The target is a STAS/SEC14 domain-containing protein from Erythrobacter.

Target sequence: MIVIAPSHSVVLYEELAEVHFSISGFWDLEGMTAFLGKLDATSLPLVKARRPIVVFGDFTDFVPQDRATGDAIRAQLLNAQKFGLRRVSIIGASALVKMQYRRLSDGIEVQFFDDKITALSWLREVRL

Starting minibinder sequence: SIEAEKLRRKTAKKARQLIAKYPQFPDAVAISRRFLESVAKAPDGDLEKLGMIVNIYEPILEADAEEAAQ

Predicted structure:
Amino acid sequence: MIVIAPSHSVVLYEELAEVHFSISGFWDLEGMTAFLGKLDATSLPLVKARRPIVVFGDFTDFVPQDRATGDAIRAQLLNAQKFGLRRVSIIGASALVKMQYRRLSDGIEVQFFDDKITALSWLREVRL
Amino acid sequence: SIEAEKLRRKTAKKARQLIAKYPQFPDAVAISRRFLESVAKAPDGDLEKLGMIVNIYEPILEADAEEAAQ
Repeated sequence: MIVIAPSHSVVLYEELAEVHFSISGFWDLEGMTAFLGKLDATSLPLVKARRPIVVFGDFTDFVPQDRATGDAIRAQLLNAQKFGLRRVSIIGASALVKMQYRRLSDGIEVQFFDDKITALSWLREVRL
Repeated sequence: SIEAEKLRRKTAKKARQLIAKYPQFPDAVAISRRFLESVAKAPDGDLEKLGMIVNIYEPILEADAEEAAQ
């Protein structure tokens, strides 16, 4: 079944300079803007500390979003890159979400993985 | 309702059109088949958003088809 109801979570792991989020369902622009604002606010301690930031995303049940919502996602990614975002690893994305998100994230280092352990290992390579 | 069934049929027709048009993307075809199952079972109140979702599939697939042709 296609999941329509939007839901999310955001967690800061400050010691690791990591933000972990999950996102699912179909969003309107107002809801997506609020979620993206929460990602920015959650990342703020890392930005203030001038630390390179890595992000893990769980896209289970996330569906492709419309043009306006996609444009907001891209704008947030470009701004995050300006303020220290180094890598994004993603699990759970469908083929259509991968196709869409690759375009939205062009110019940003993003990879998709089958499991969280591998996704986190790749993120943490930036410290090597 | 009559209007909900019209929307369900239109939405399902769009998904079937995508399956026929993009056989070169088998994962996208599989997603569109699962979408057909969801449309068949969906409550009437979900049909408008399902119609919006399926209409988003085509620009995504069209862009990938265009890139593959270059």

All structures and outcomes here come from computational prediction rather than measurement.

## Candidate 1: D46E

Q: Binder D46, in helix 3, rests against target I4. Does D46E bring about stronger predicted binding than the starting design, our first incumbent?

A: No; predicted binding is about the same, so the incumbent stays. E46 still touches target I4, and the extra methylene preserves the charge, which probably explains the tolerance.

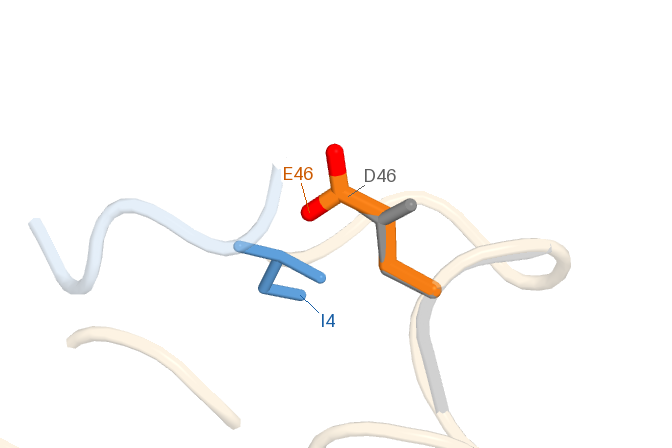
D46E beside target I4, with the old side chain gray, the new one orange and target residues blue. Here and below, any dashes link polar atoms that lie close in one sampled model; the text goes by what most predictions agree on, which may be fewer bonds.

## Candidate 2: I60Q

Q: Binder I60, in helix 3, contacts target P64, M99 and Q100. Does the I60Q variant retain less predicted affinity than the incumbent?

A: Yes, it is predicted to retain far less. The variant cannot be placed reliably on the target, so its contacts are unknown. A polar amide probably suits this largely nonpolar patch poorly.

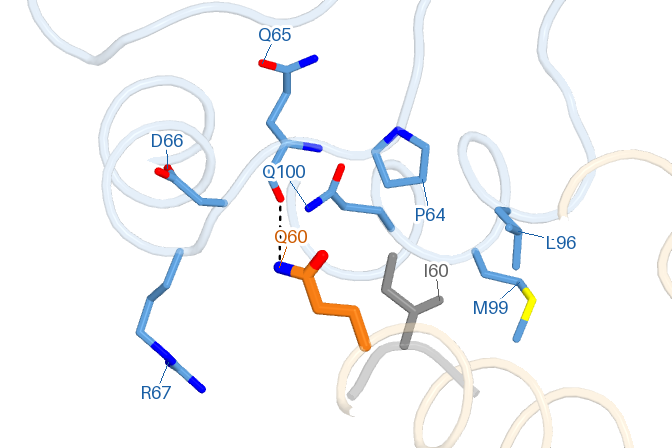
I60Q among target residues including P64, M99 and Q100.

## Candidate 3: L61F

Q: Binder L61, in helix 3, lies against target L96 and M99. Which is expected to bind more tightly, the L61F variant or the incumbent?

A: The incumbent, by a wide predicted margin. F61 keeps target L96 but loses M99. Binder F25 also loses M99, and binder D64 loses its salt bridge to target R103. The larger ring may push neighboring contacts apart.

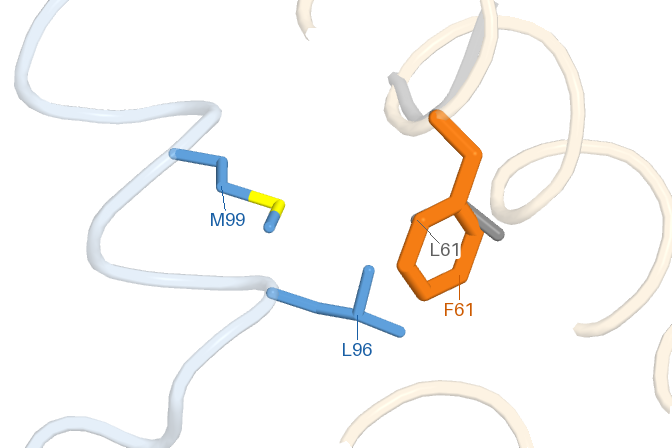
L61F with target L96 and M99.

## Candidate 4: E67W

Q: Binder E67, in helix 3, forms a salt bridge with target R103. If we make E67W, do we lose affinity?

A: Yes, predicted affinity falls sharply. W67 finds no lasting contact with the target. The missing bridge need not be the cause, since a bulky aromatic group may itself be poorly tolerated here.

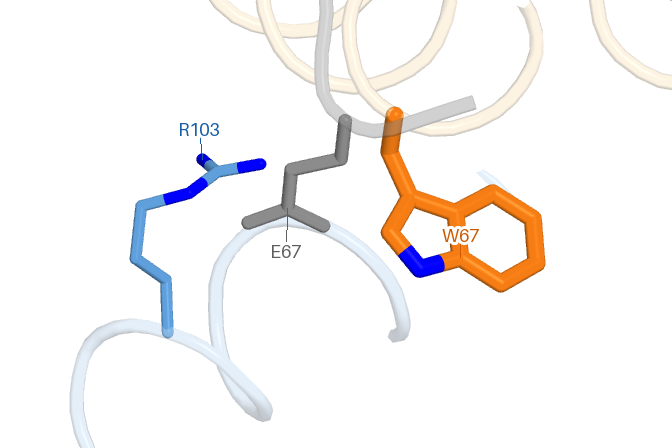
E67W with target R103.

## Candidate 5: Y57E

Q: Binder Y57, in helix 3, touches target P64 and L96. Could Y57E weaken the interaction?

A: Yes, it is predicted to weaken it greatly. E57 keeps L96 but loses P64, and binder A63 stops resting against target R103. The ring probably spans a nonpolar surface that a charged side chain covers poorly.

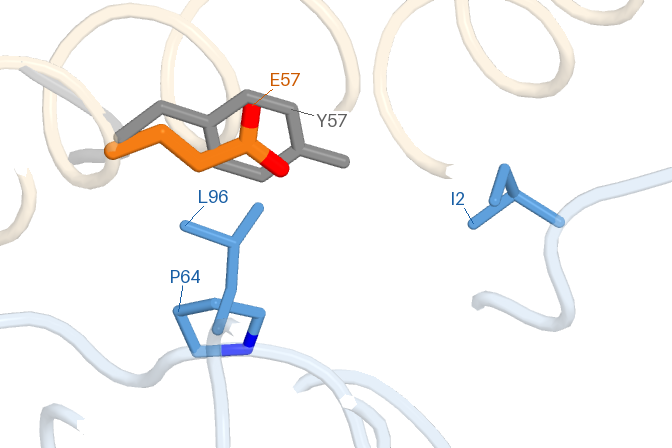
Y57E with target I2, P64 and L96.

## Candidate 6: A28V

Q: Binder A28, in helix 2, only grazes target L96. What would you expect A28V to do to binding strength, if anything?

A: Weaken it severely, according to the prediction. No dependable bound arrangement emerges. There may be too little room here for valine's two extra methyl groups.

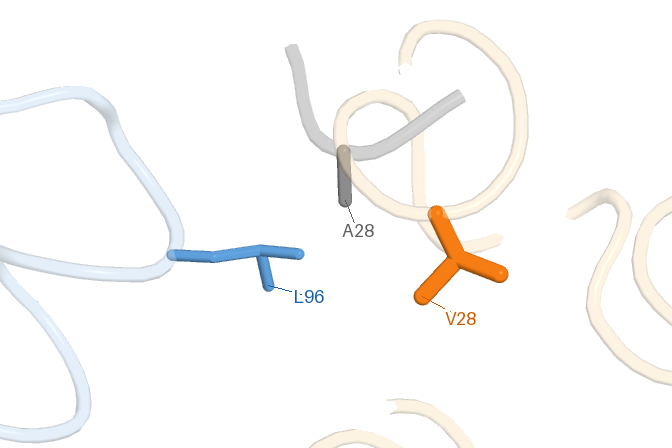
A28V with target L96.

## Candidate 7: E67D

Q: Binder E67 pairs with target R103 from helix 3. Does E67D bring about stronger binding than the incumbent's?

A: No; modelled binding roughly matches the incumbent's, and E67 stays. D67 also forms the salt bridge, so the shorter acid appears to fit without adding anything.

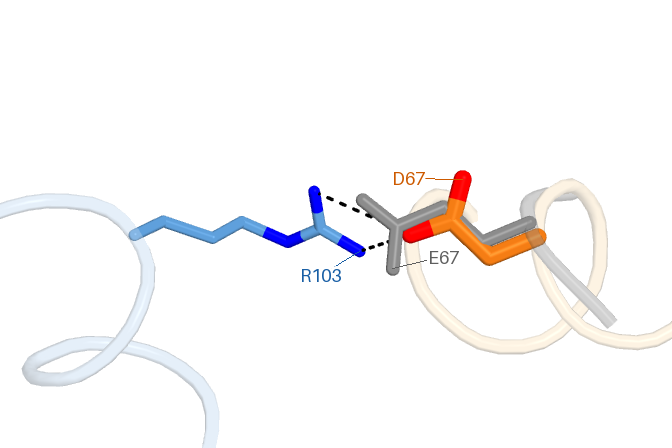
E67D with target R103.

## Candidate 8: D27F

Q: Binder D27, in helix 2, sits against target A95. Does the D27F variant retain less affinity than the incumbent?

A: Yes, its computed affinity is much lower. Its position on the target is too uncertain for contacts to explain why. The ring may crowd the interface, or aspartate may help stabilize the start of the helix.

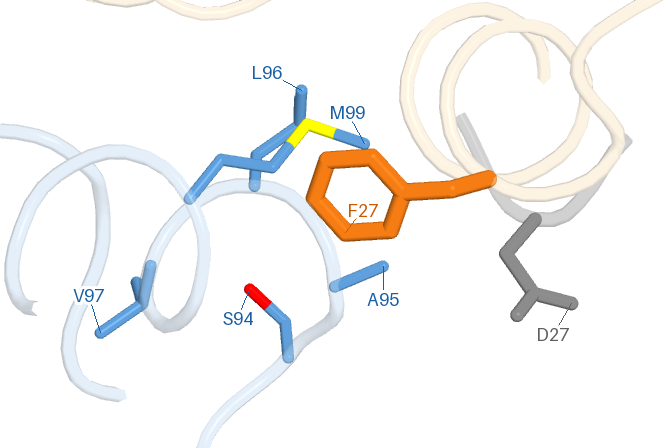
D27F laid onto the incumbent's pose, with target S94, A95, L96, V97 and M99.

## Candidate 9: Y57V

Q: Binder Y57 reaches from helix 3 to target P64 and L96. Compare the Y57V variant with the incumbent: which binds more tightly?

A: The incumbent is predicted to bind far more tightly. Like glutamate, valine keeps L96 and loses P64, and binder A63 again stops resting against target R103. Nonpolar character alone seems insufficient without the ring's reach.

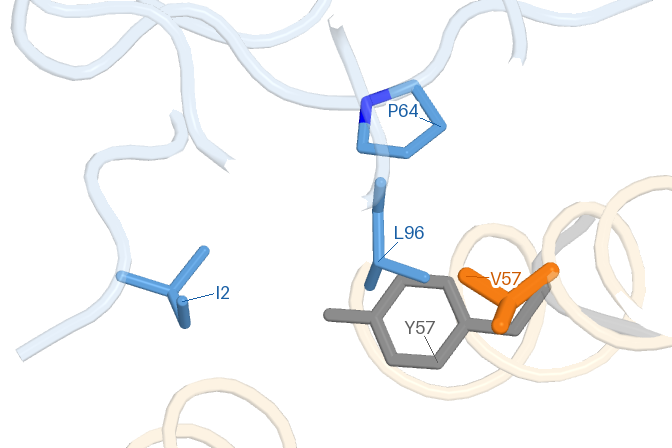
Y57V with target I2, P64 and L96.

## Candidate 10: F35I

Q: Binder F35, in helix 2, contacts target I2. If we make F35I, do we lose affinity?

A: Yes, modelled affinity drops steeply. I35 still meets I2, and binder R34 gains a hydrogen bond to the backbone of target M1. However, binder F25, I31 and S38 lose their packing against target M99, A95 and I2, respectively. The ring may help seat helix 2 and the preceding loop.

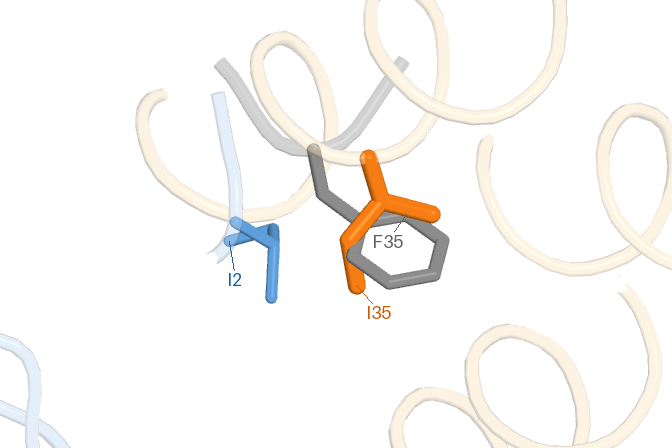
F35I with target I2.

## Candidate 11: I56L

Q: Binder I56, in helix 3, lies across target F26, P64, Q65 and D66. Could I56L weaken the interaction?

A: Unlikely; predicted binding stays similar, and the incumbent remains. L56 loses target F26, and binder F25 loses target M99. Leucine still covers target P64, Q65 and D66 with similar nonpolar bulk, which apparently suffices.

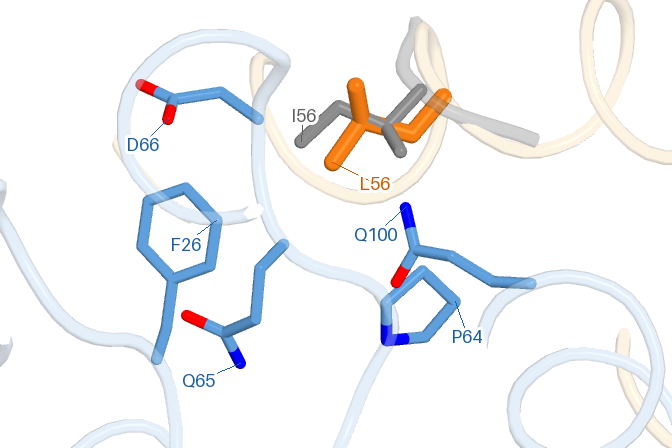
I56L with target F26, P64, Q65, D66 and Q100.

## Candidate 12: E67K

Q: Binder E67, in helix 3, carries a negative charge that pairs with target R103. What would you expect the charge reversal E67K to do to binding?

A: Probably nothing; computed binding is about equal, and E67 stays. K67 has no persistent target contact, suggesting that this bridge is dispensable. The E67W result therefore more likely reflects tryptophan itself.

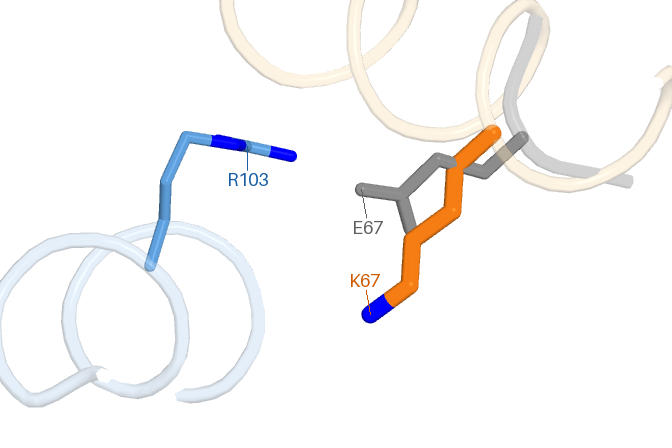
E67K with target R103.

## Candidate 13: P59E

Q: Binder P59, within helix 3, makes no consistent contact with the target. Does P59E bring about stronger binding than the incumbent's?

A: Yes, much stronger binding is predicted, and this candidate becomes the incumbent. E59 only brushes target R67. Binder K49 gains target F26, while binder L61 and A63 lose packing against target M99 and R103, respectively.

These contacts hardly explain so large a gain. Replacing proline, which cannot donate a backbone hydrogen bond, may make the helix more regular, and attraction to R67 may contribute.

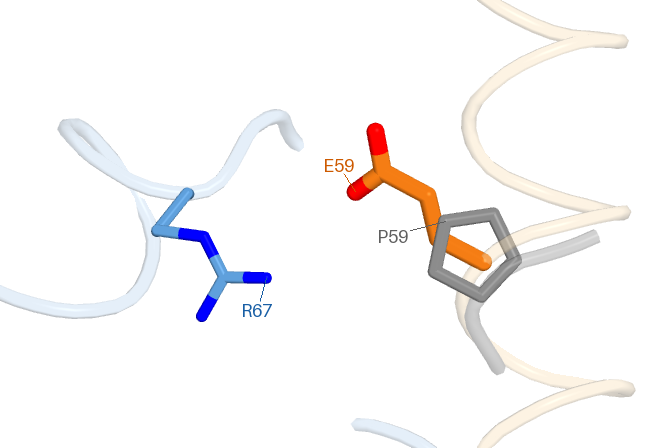
P59E with target R67.

## Candidate 14: I53V

Q: In the incumbent carrying P59E, binder I53 in helix 3 touches target F26. Does the I53V variant retain less affinity?

A: Yes, far less is predicted. V53 touches target F26 and V63, and binder F25 and E37 gain target L96 and M1, respectively. However, binder A28 loses target L96, and binder I31 loses target S94 and A95. The smaller side chain may shift how the whole binder sits.

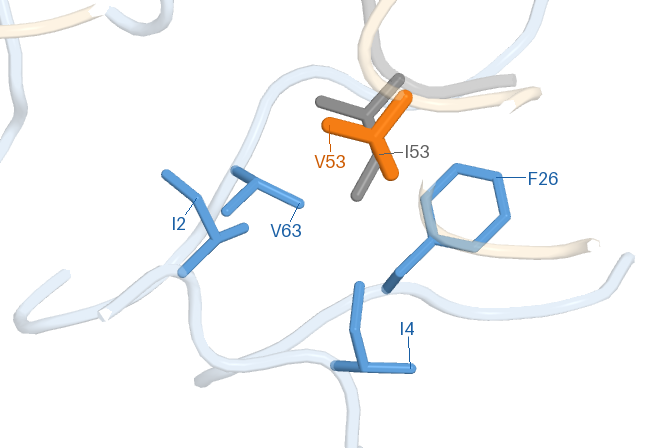
I53V with target I2, I4, F26 and V63.

## Candidate 15: I60Q

Q: With P59E present, binder I60 in helix 3 meets target P64, L96, M99 and Q100. Which binds more tightly now, the I60Q variant or the incumbent?

A: The prediction strongly favors the incumbent. Q60 keeps only Q100 and adds a hydrogen bond to target R103. Binder D27 and R34 gain contacts, while binder F25, A28 and I31 lose some. The new interactions apparently cannot replace isoleucine's nonpolar packing.

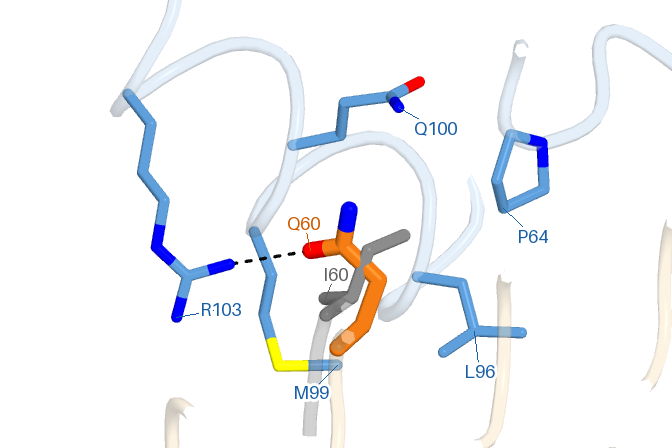
I60Q with target P64, L96, M99, Q100 and R103.

## Candidate 16: D64I

Q: Binder D64, in helix 3, touches target M99 and forms a salt bridge with target R103. If we make D64I, do we lose affinity?

A: Yes, predicted affinity falls. I64 keeps M99 but cannot form the bridge, and binder F25 loses M99. Pairing with R103 seems to matter more here than at binder position 67.

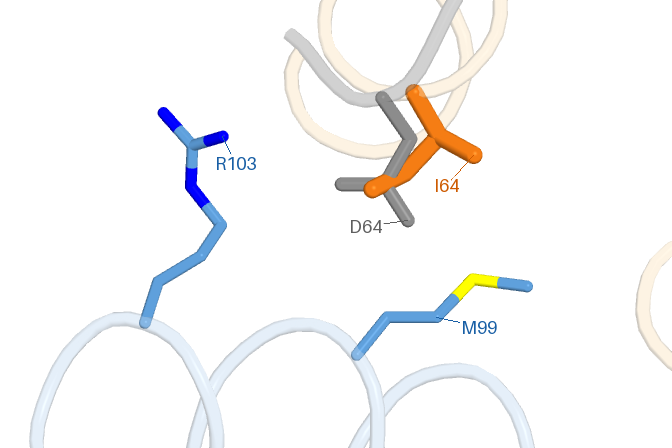
D64I with target M99 and R103.

## Candidate 17: I31E

Q: Binder I31, in helix 2, leans against target S94, A95 and L96. Could I31E weaken the interaction?

A: Unlikely; it is predicted to strengthen it, and I31E joins P59E in the incumbent. E31 still touches target L96 and forms hydrogen bonds to S94 and the backbone of A95 and L96. A target helix begins here, so the carboxylate probably caps its free backbone NH groups, which isoleucine cannot do.

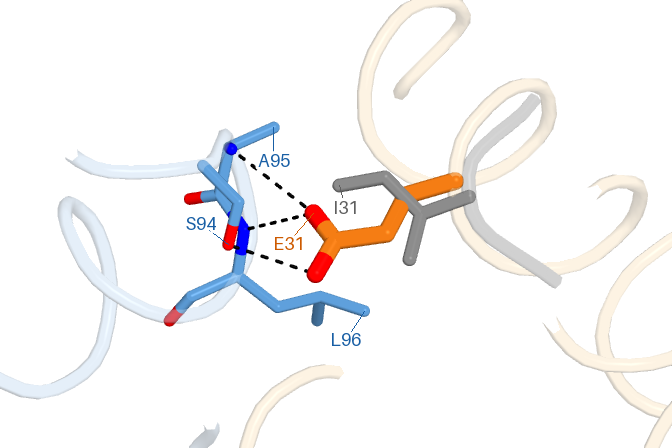
I31E with target S94, A95 and L96.

## Candidate 18: A63E

Q: Binder A63, in helix 3, makes only glancing contact with target R103. What would you expect A63E to do to binding strength?

A: Probably nothing; predicted binding is about the same, and the substitution is not kept. E63 lies against target R103 and forms salt bridges with it and target R67. The cost of shedding water and immobilizing flexible side chains may offset the attraction.

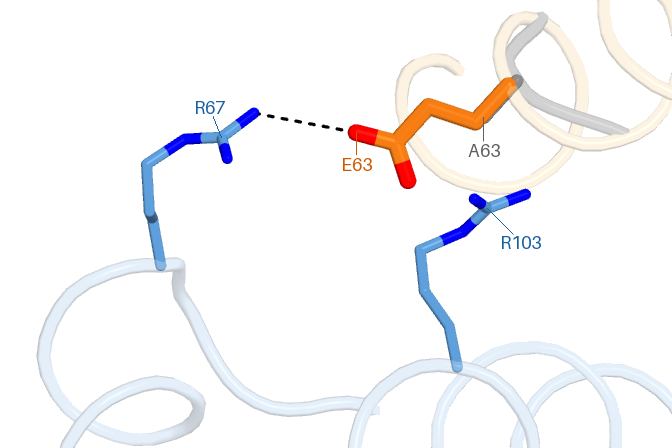
A63E with target R67 and R103.

## What this target wants from a binder

The best design carries P59E and I31E. It is predicted to bind far better than the starting design, and its interface is modelled with confidence.

Final sequence: SIEAEKLRRKTAKKARQLIAKYPQFPDAVAESRRFLESVAKAPDGDLEKLGMIVNIYEEILEADAEEAAQ

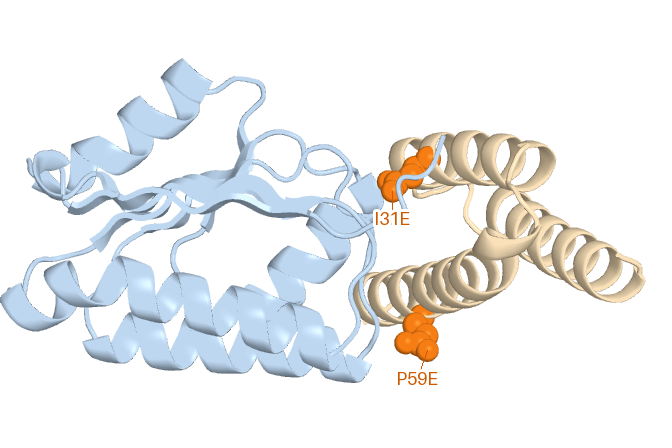
The final complex, with the target pale blue, the binder pale orange and the side chains from I31E and P59E as orange spheres.

The predictions favor a closely fitted, largely nonpolar face on binder helix 3. This means isoleucine at 53 against target F26, tyrosine at 57 spanning target P64 and L96, isoleucine at 60 among target P64, L96, M99 and Q100, and leucine at 61 against target L96. Binder position 56 accepts isoleucine or leucine. On helix 2, they favor a small alanine at 28 and a phenylalanine at 35 against target I2.

They also favor acids at particular binder positions: glutamate at 31 to meet the start of a target helix, aspartate at 64 to pair with target R103, and glutamate in place of the helical proline at 59. Salt bridges from binder positions 63 and 67 appear optional.

The predictions argue against bulkier residues at binder positions 27, 28 and 61, tryptophan at 67, glutamine at 60, shortening 53, or removing the rings at 35 and 57. Even a conservative substitution can carry a large predicted cost where the fit appears tight.